Student: A tyrosine sits on a target helix, next to an arginine and near a leucine. How does a 90-residue minibinder fit against that patch of this CREG-like beta-barrel domain-containing protein from Burkholderiaceae?

Target: MNIPVTAPIQLLHAQSVGMLATHARQPAGFPFPTVLPYAPDAHHCPVVLVSRLAEHTRNLVADSRAGFLVYDPALDVSNTERVTIVGRFEPTDEAGGTLARRYLRYHPEAERYLALGDFVFYLLRPQRIRYIGGFGAMGWLDAAQWDGFPALAEHEEQALIDALTPGDAAARGFRLLGVDRFGADWVQHGRRARVALNEPQNDLETLHAALAAELRRLG

Starting binder: SDRILEELERVARGDPRLRRFVEALRRAMQARNAREQQRAQAEIRREAERALSPDLARAVLLPQKFVDVPPEDFGRKIRLITKLVLEGLR

Tutor: Every structure and outcome here is computed, with binding predicted from modelled interfaces rather than measured. The binder's fourth and fifth helices meet the target's Arg112, Tyr113 and Leu116, and the loop between them lies along the target's Leu53, Glu55 and Arg58. Each step changes the parent, the best binder so far.

Student: What comes of alanine in place of Arg17 and valine in place of Leu25?

Tutor: That scores below the parent, with no reliable binding pose. Neither second-helix residue has a lasting target contact, so the interface doesn't explain it; perhaps the binder's fold suffers.

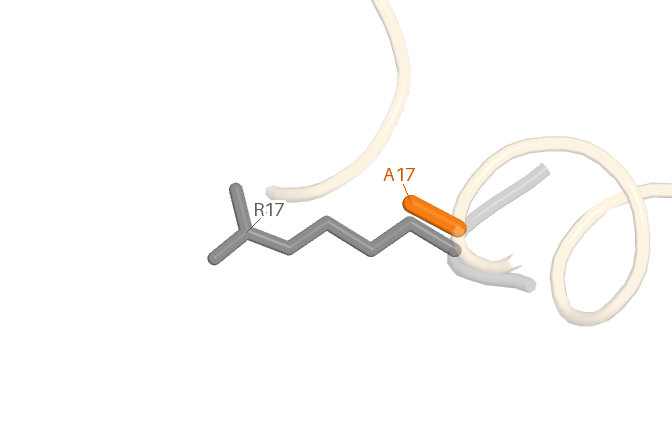
Alanine replaces Arg17, with old side chains gray, new ones orange and target residues blue, though none is near enough to draw here. The close-ups each come from a single predicted structure, whose polar contacts are dashed; some don't hold up in repeat predictions, and the text doesn't count them.

Student: And leucine in place of Pro63, with alanine in place of Pro70?

Tutor: The pair scores far above the parent and is carried forward. Leu63 rests against target Tyr113, where proline made no steady contact, while Ala70 gives up packing on target Arg58 and only grazes Glu55. Leucine plausibly suits both the helix and the aromatic ring, though neither change is tested alone.

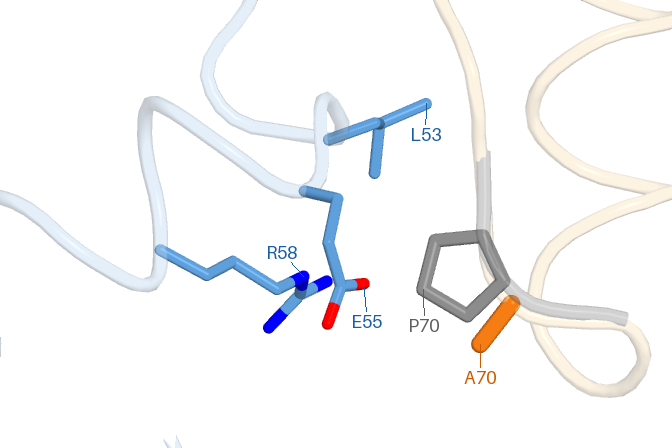
Alanine replaces Pro70 near target Leu53, Glu55 and Arg58.

Student: What about phenylalanine in place of Leu62, asparagine in place of Leu63 and valine in place of Leu80?

Tutor: Far below the parent, and no dependable pose emerges. Leu62 brushed target Tyr113, Leu63 packed against it, and Leu80 met target Leu53, Leu116 and Asp118. Polar asparagine and shorter valine may cover these largely oily surfaces poorly.

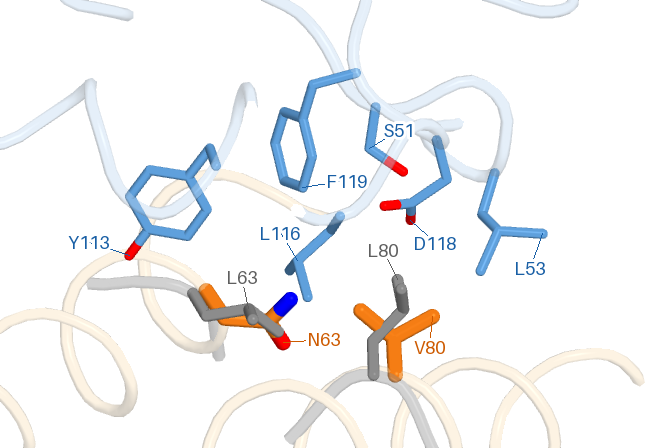
Valine replaces Leu80 and asparagine replaces Leu63 near target Leu53, Tyr113 and Leu116.

Student: Tyrosine in place of Asp55, and arginine in place of Lys83?

Tutor: This scores below the parent. Arg83 preserves lysine's packing and hydrogen bond to target Leu116's backbone. Tyr55 trades a salt bridge with target Arg112 for packing, and binder Ala59 loses its contact there, so the cost may lie around that arginine.

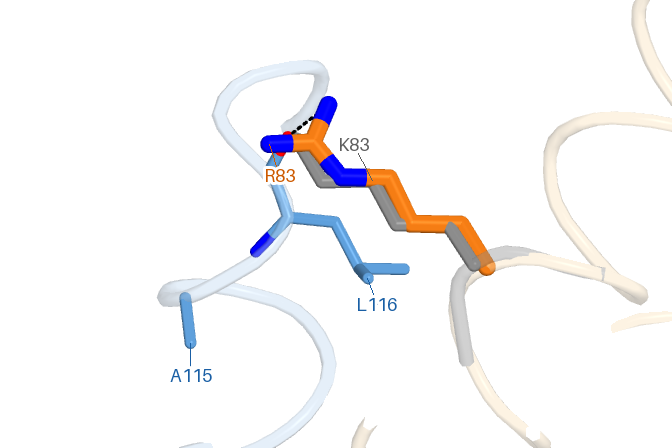
Arginine replaces Lys83 beside target Ala115 and Leu116.

Student: How about leucine in place of both Phe66 and Glu87?

Tutor: Scoring above the parent, this takes over. Leu66 retains only target Leu36 from phenylalanine's contacts with Val35, Leu36 and Pro37. Leu87 reaches target Ala115, where glutamate had no steady partner, and binder Leu62 settles against target Tyr113. The added nonpolar packing may outweigh the losses.

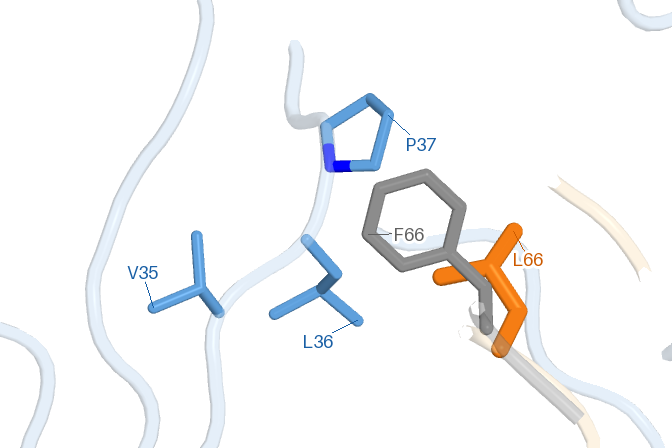
Leucine replaces Phe66 by target Val35, Leu36 and Pro37.

Student: Leucine in place of Ala59, with proline in place of Leu66?

Tutor: The design falls far below the parent and has no trustworthy pose. Ala59 lay against target Arg112, its backbone hydrogen-bonded to Tyr113, so leucine may crowd that spot. Proline could distort the helix end where Leu66 met target Leu36.

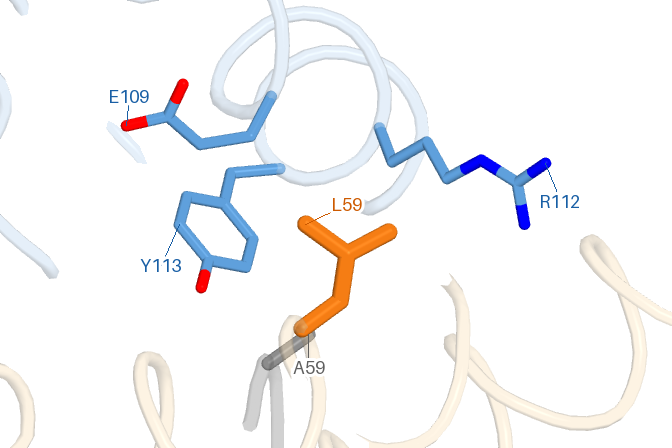
Leucine replaces Ala59 near target Glu109, Arg112 and Tyr113.

Student: Lysine in place of Leu56, and arginine in place of Val67?

Tutor: These also score far below the parent, leaving the pose uncertain. Leu56 skimmed target Arg112, which could repel lysine. The loop's Val67 nestled against target Ser51 and Leu53, probably an awkward place for a long, charged chain.

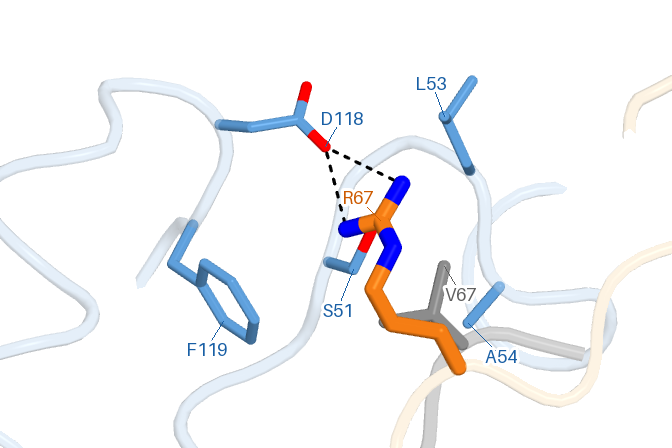
Arginine replaces Val67 near target Ser51, Leu53 and Phe119.

Student: Take serine in place of Ala59, proline in place of Ala70 and alanine in place of Gly88.

Tutor: Together they score above the parent and replace it. Ser59 keeps the backbone bond to target Tyr113 and hydrogen-bonds to Arg112, which binder Leu56 now packs against, although binder Asp55 loses its backbone bond there. The restored Pro70 and new Ala88 touch the target only lightly. Serine seems a good fit, small yet polar, but the credit is shared.

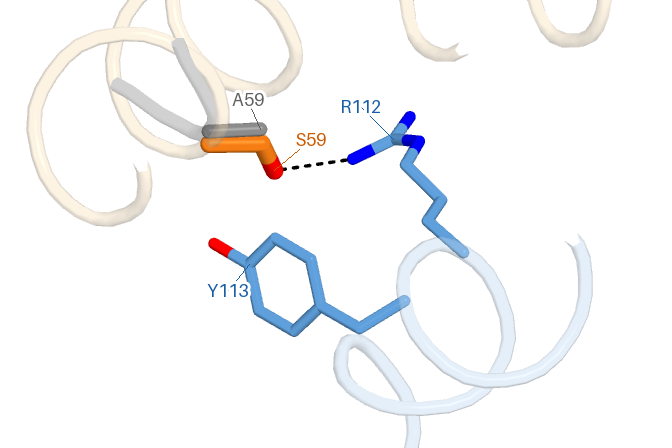
Serine replaces Ala59 beside target Arg112 and Tyr113.

Student: Methionine in place of Leu63, alanine in place of Val69 and valine in place of Arg76?

Tutor: That combination lands far below the parent. Met63 reaches target Leu116 as well as Tyr113, but binder Leu80 loses Leu116. Val76 still meets target Leu53 and removes a like charge near Arg58, while Ala69 hardly reaches Leu53. Thinner loop packing may contribute.

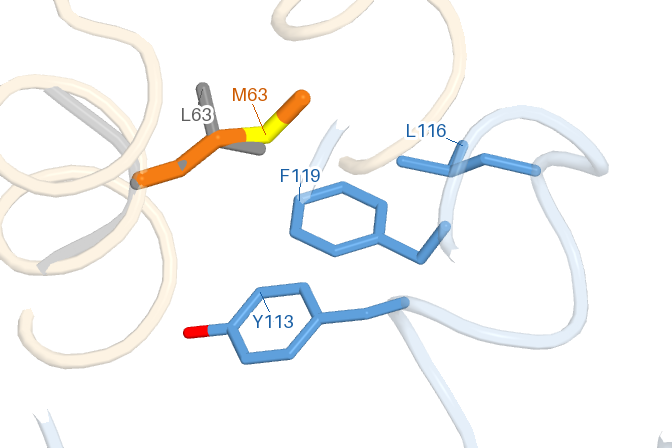
Methionine replaces Leu63 near target Tyr113, Leu116 and Phe119.

Student: Glycine in place of Ala51, and serine in place of Asp55?

Tutor: It scores level with the parent, which stays. Binder position 51 has no steady target contact either way. Ser55 exchanges the salt bridge for hydrogen bonds to target Arg112, suggesting that a neutral polar partner can serve.

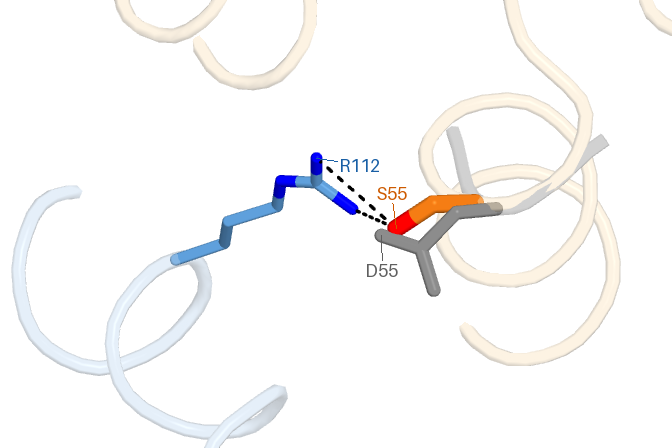
Serine replaces Asp55 next to target Arg112.

Student: Valine in place of Leu63, with tryptophan in place of Arg76?

Tutor: The score drops far below the parent's. Val63 still meets target Tyr113 and Trp76 still meets Leu53, but binder Ser59 loses its backbone bond to Tyr113. Branched valine may unsettle the helix. Removing Arg76's like charge has now accompanied two large drops, so that residue may be useful despite its neighbor.

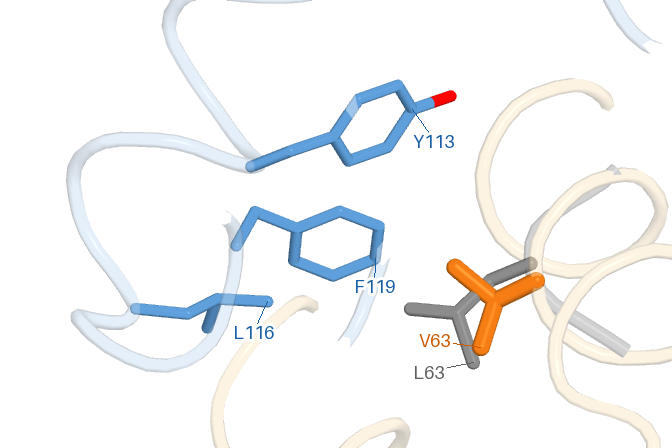
Valine replaces Leu63 near target Tyr113, Leu116 and Phe119.

Student: Aspartate in place of Leu80, and methionine in place of Lys83?

Tutor: They score below the parent. Asp80 loses target Leu53 and brings a negative charge near target Asp118. Met83 still lies against target Leu116 but cannot supply lysine's hydrogen bond. Either could hurt, and several neighboring contacts rearrange too.

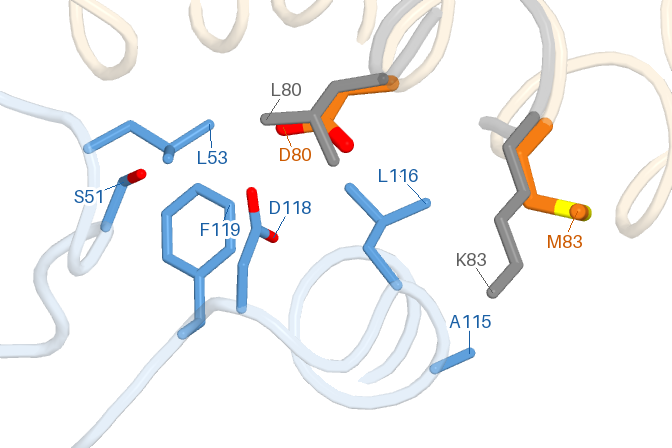
Aspartate replaces Leu80 and methionine replaces Lys83 near target Leu53, Leu116 and Asp118.

Student: Threonine in place of Val69, and arginine in place of Lys77?

Tutor: Far below the parent, without a convincing pose. Val69 packed against target Leu53, which Lys77 just grazed. A hydroxyl may be unwelcome there, but the contacts hardly explain such a drop from mild changes.

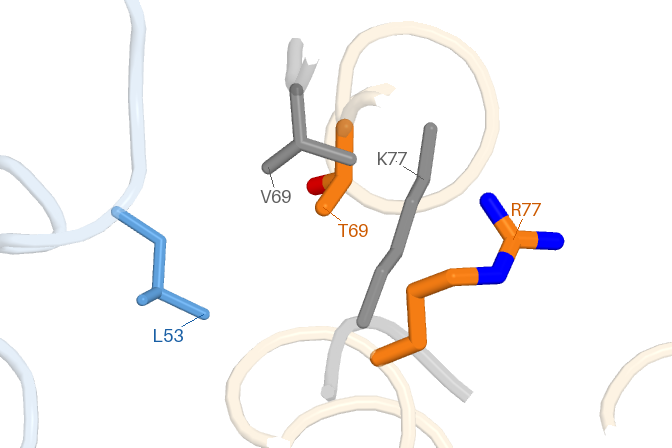
Threonine replaces Val69 and arginine replaces Lys77 near target Leu53, with the variant overlaid on the parent's pose.

Student: Valine in place of Leu56, methionine in place of Leu80 and isoleucine in place of Leu87?

Tutor: This one ends up below the parent. Val56 loosens against target Arg112, Met80 loses target Leu116, and Ile87 keeps target Ala115. Shape seems to matter even among oily side chains.

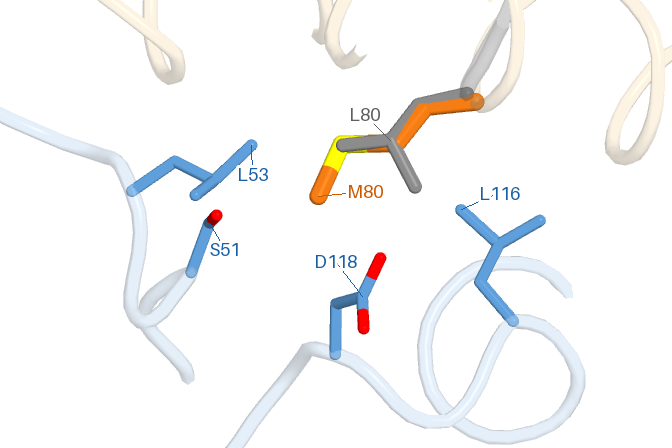
Methionine replaces Leu80 near target Leu53, Leu116 and Asp118.

Student: Phenylalanine in place of Val69, arginine in place of Asp73 and glutamine in place of Ala88?

Tutor: The trio scores far below the parent. Phe69 adds target Ala54 to its Leu53 contact, and Gln88 leans on target Arg112. However, Arg73 turns a salt bridge with target Arg58 into a like-charge pairing, a plausible cost, and other packing shifts.

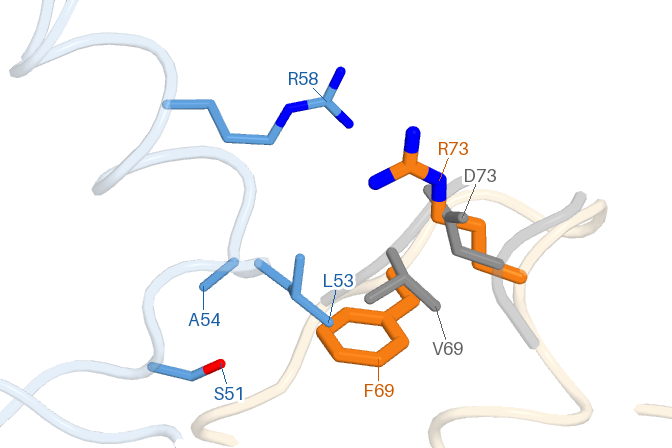
Phenylalanine replaces Val69 and arginine replaces Asp73 near target Leu53, Ala54 and Arg58.

Student: Which design is best overall?

Tutor: The eighth step's, which scores far above the start and has a confidently predicted interface. It carries Ser59, Leu63, Leu66, Leu87 and Ala88, with Pro70 restored.

Final binder: SDRILEELERVARGDPRLRRFVEALRRAMQARNAREQQRAQAEIRREAERALSPDLARSVLLLQKLVDVPPEDFGRKIRLITKLVLLALR

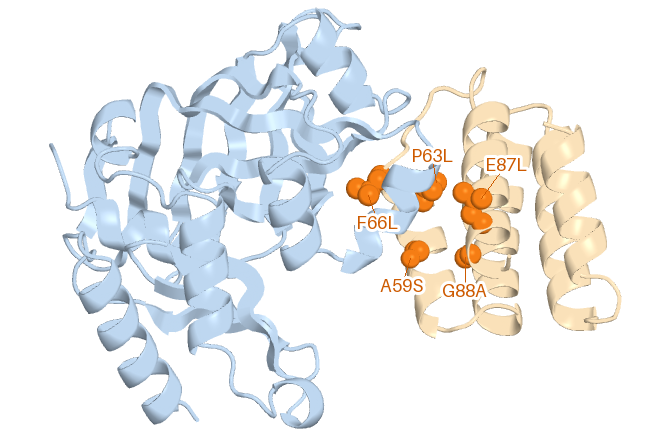
The final complex shows the target in pale blue, the binder in pale orange and side chains differing from the start as orange spheres.

Student: So what does this target want?

Tutor: The predictions favor binder leucines at 62, 63, 80, 84 and 87 over target Tyr113, Ala115 and Leu116, and another at 66 against target Leu36. They favor valines at 67 and 69 around target Leu53, with Arg76 retained. Target Arg112 suits aspartate or serine at binder position 55, leucine at 56 and a small residue at 59. Binder Asp73 pairs with target Arg58, while binder Asp68 and Lys83 hydrogen-bond to the target's backbone.

Though changes always come in groups, the predictions argue against new like-charge pairings, bulk at 59, proline within the fourth helix, and shorter or polar replacements for the central leucines and valines.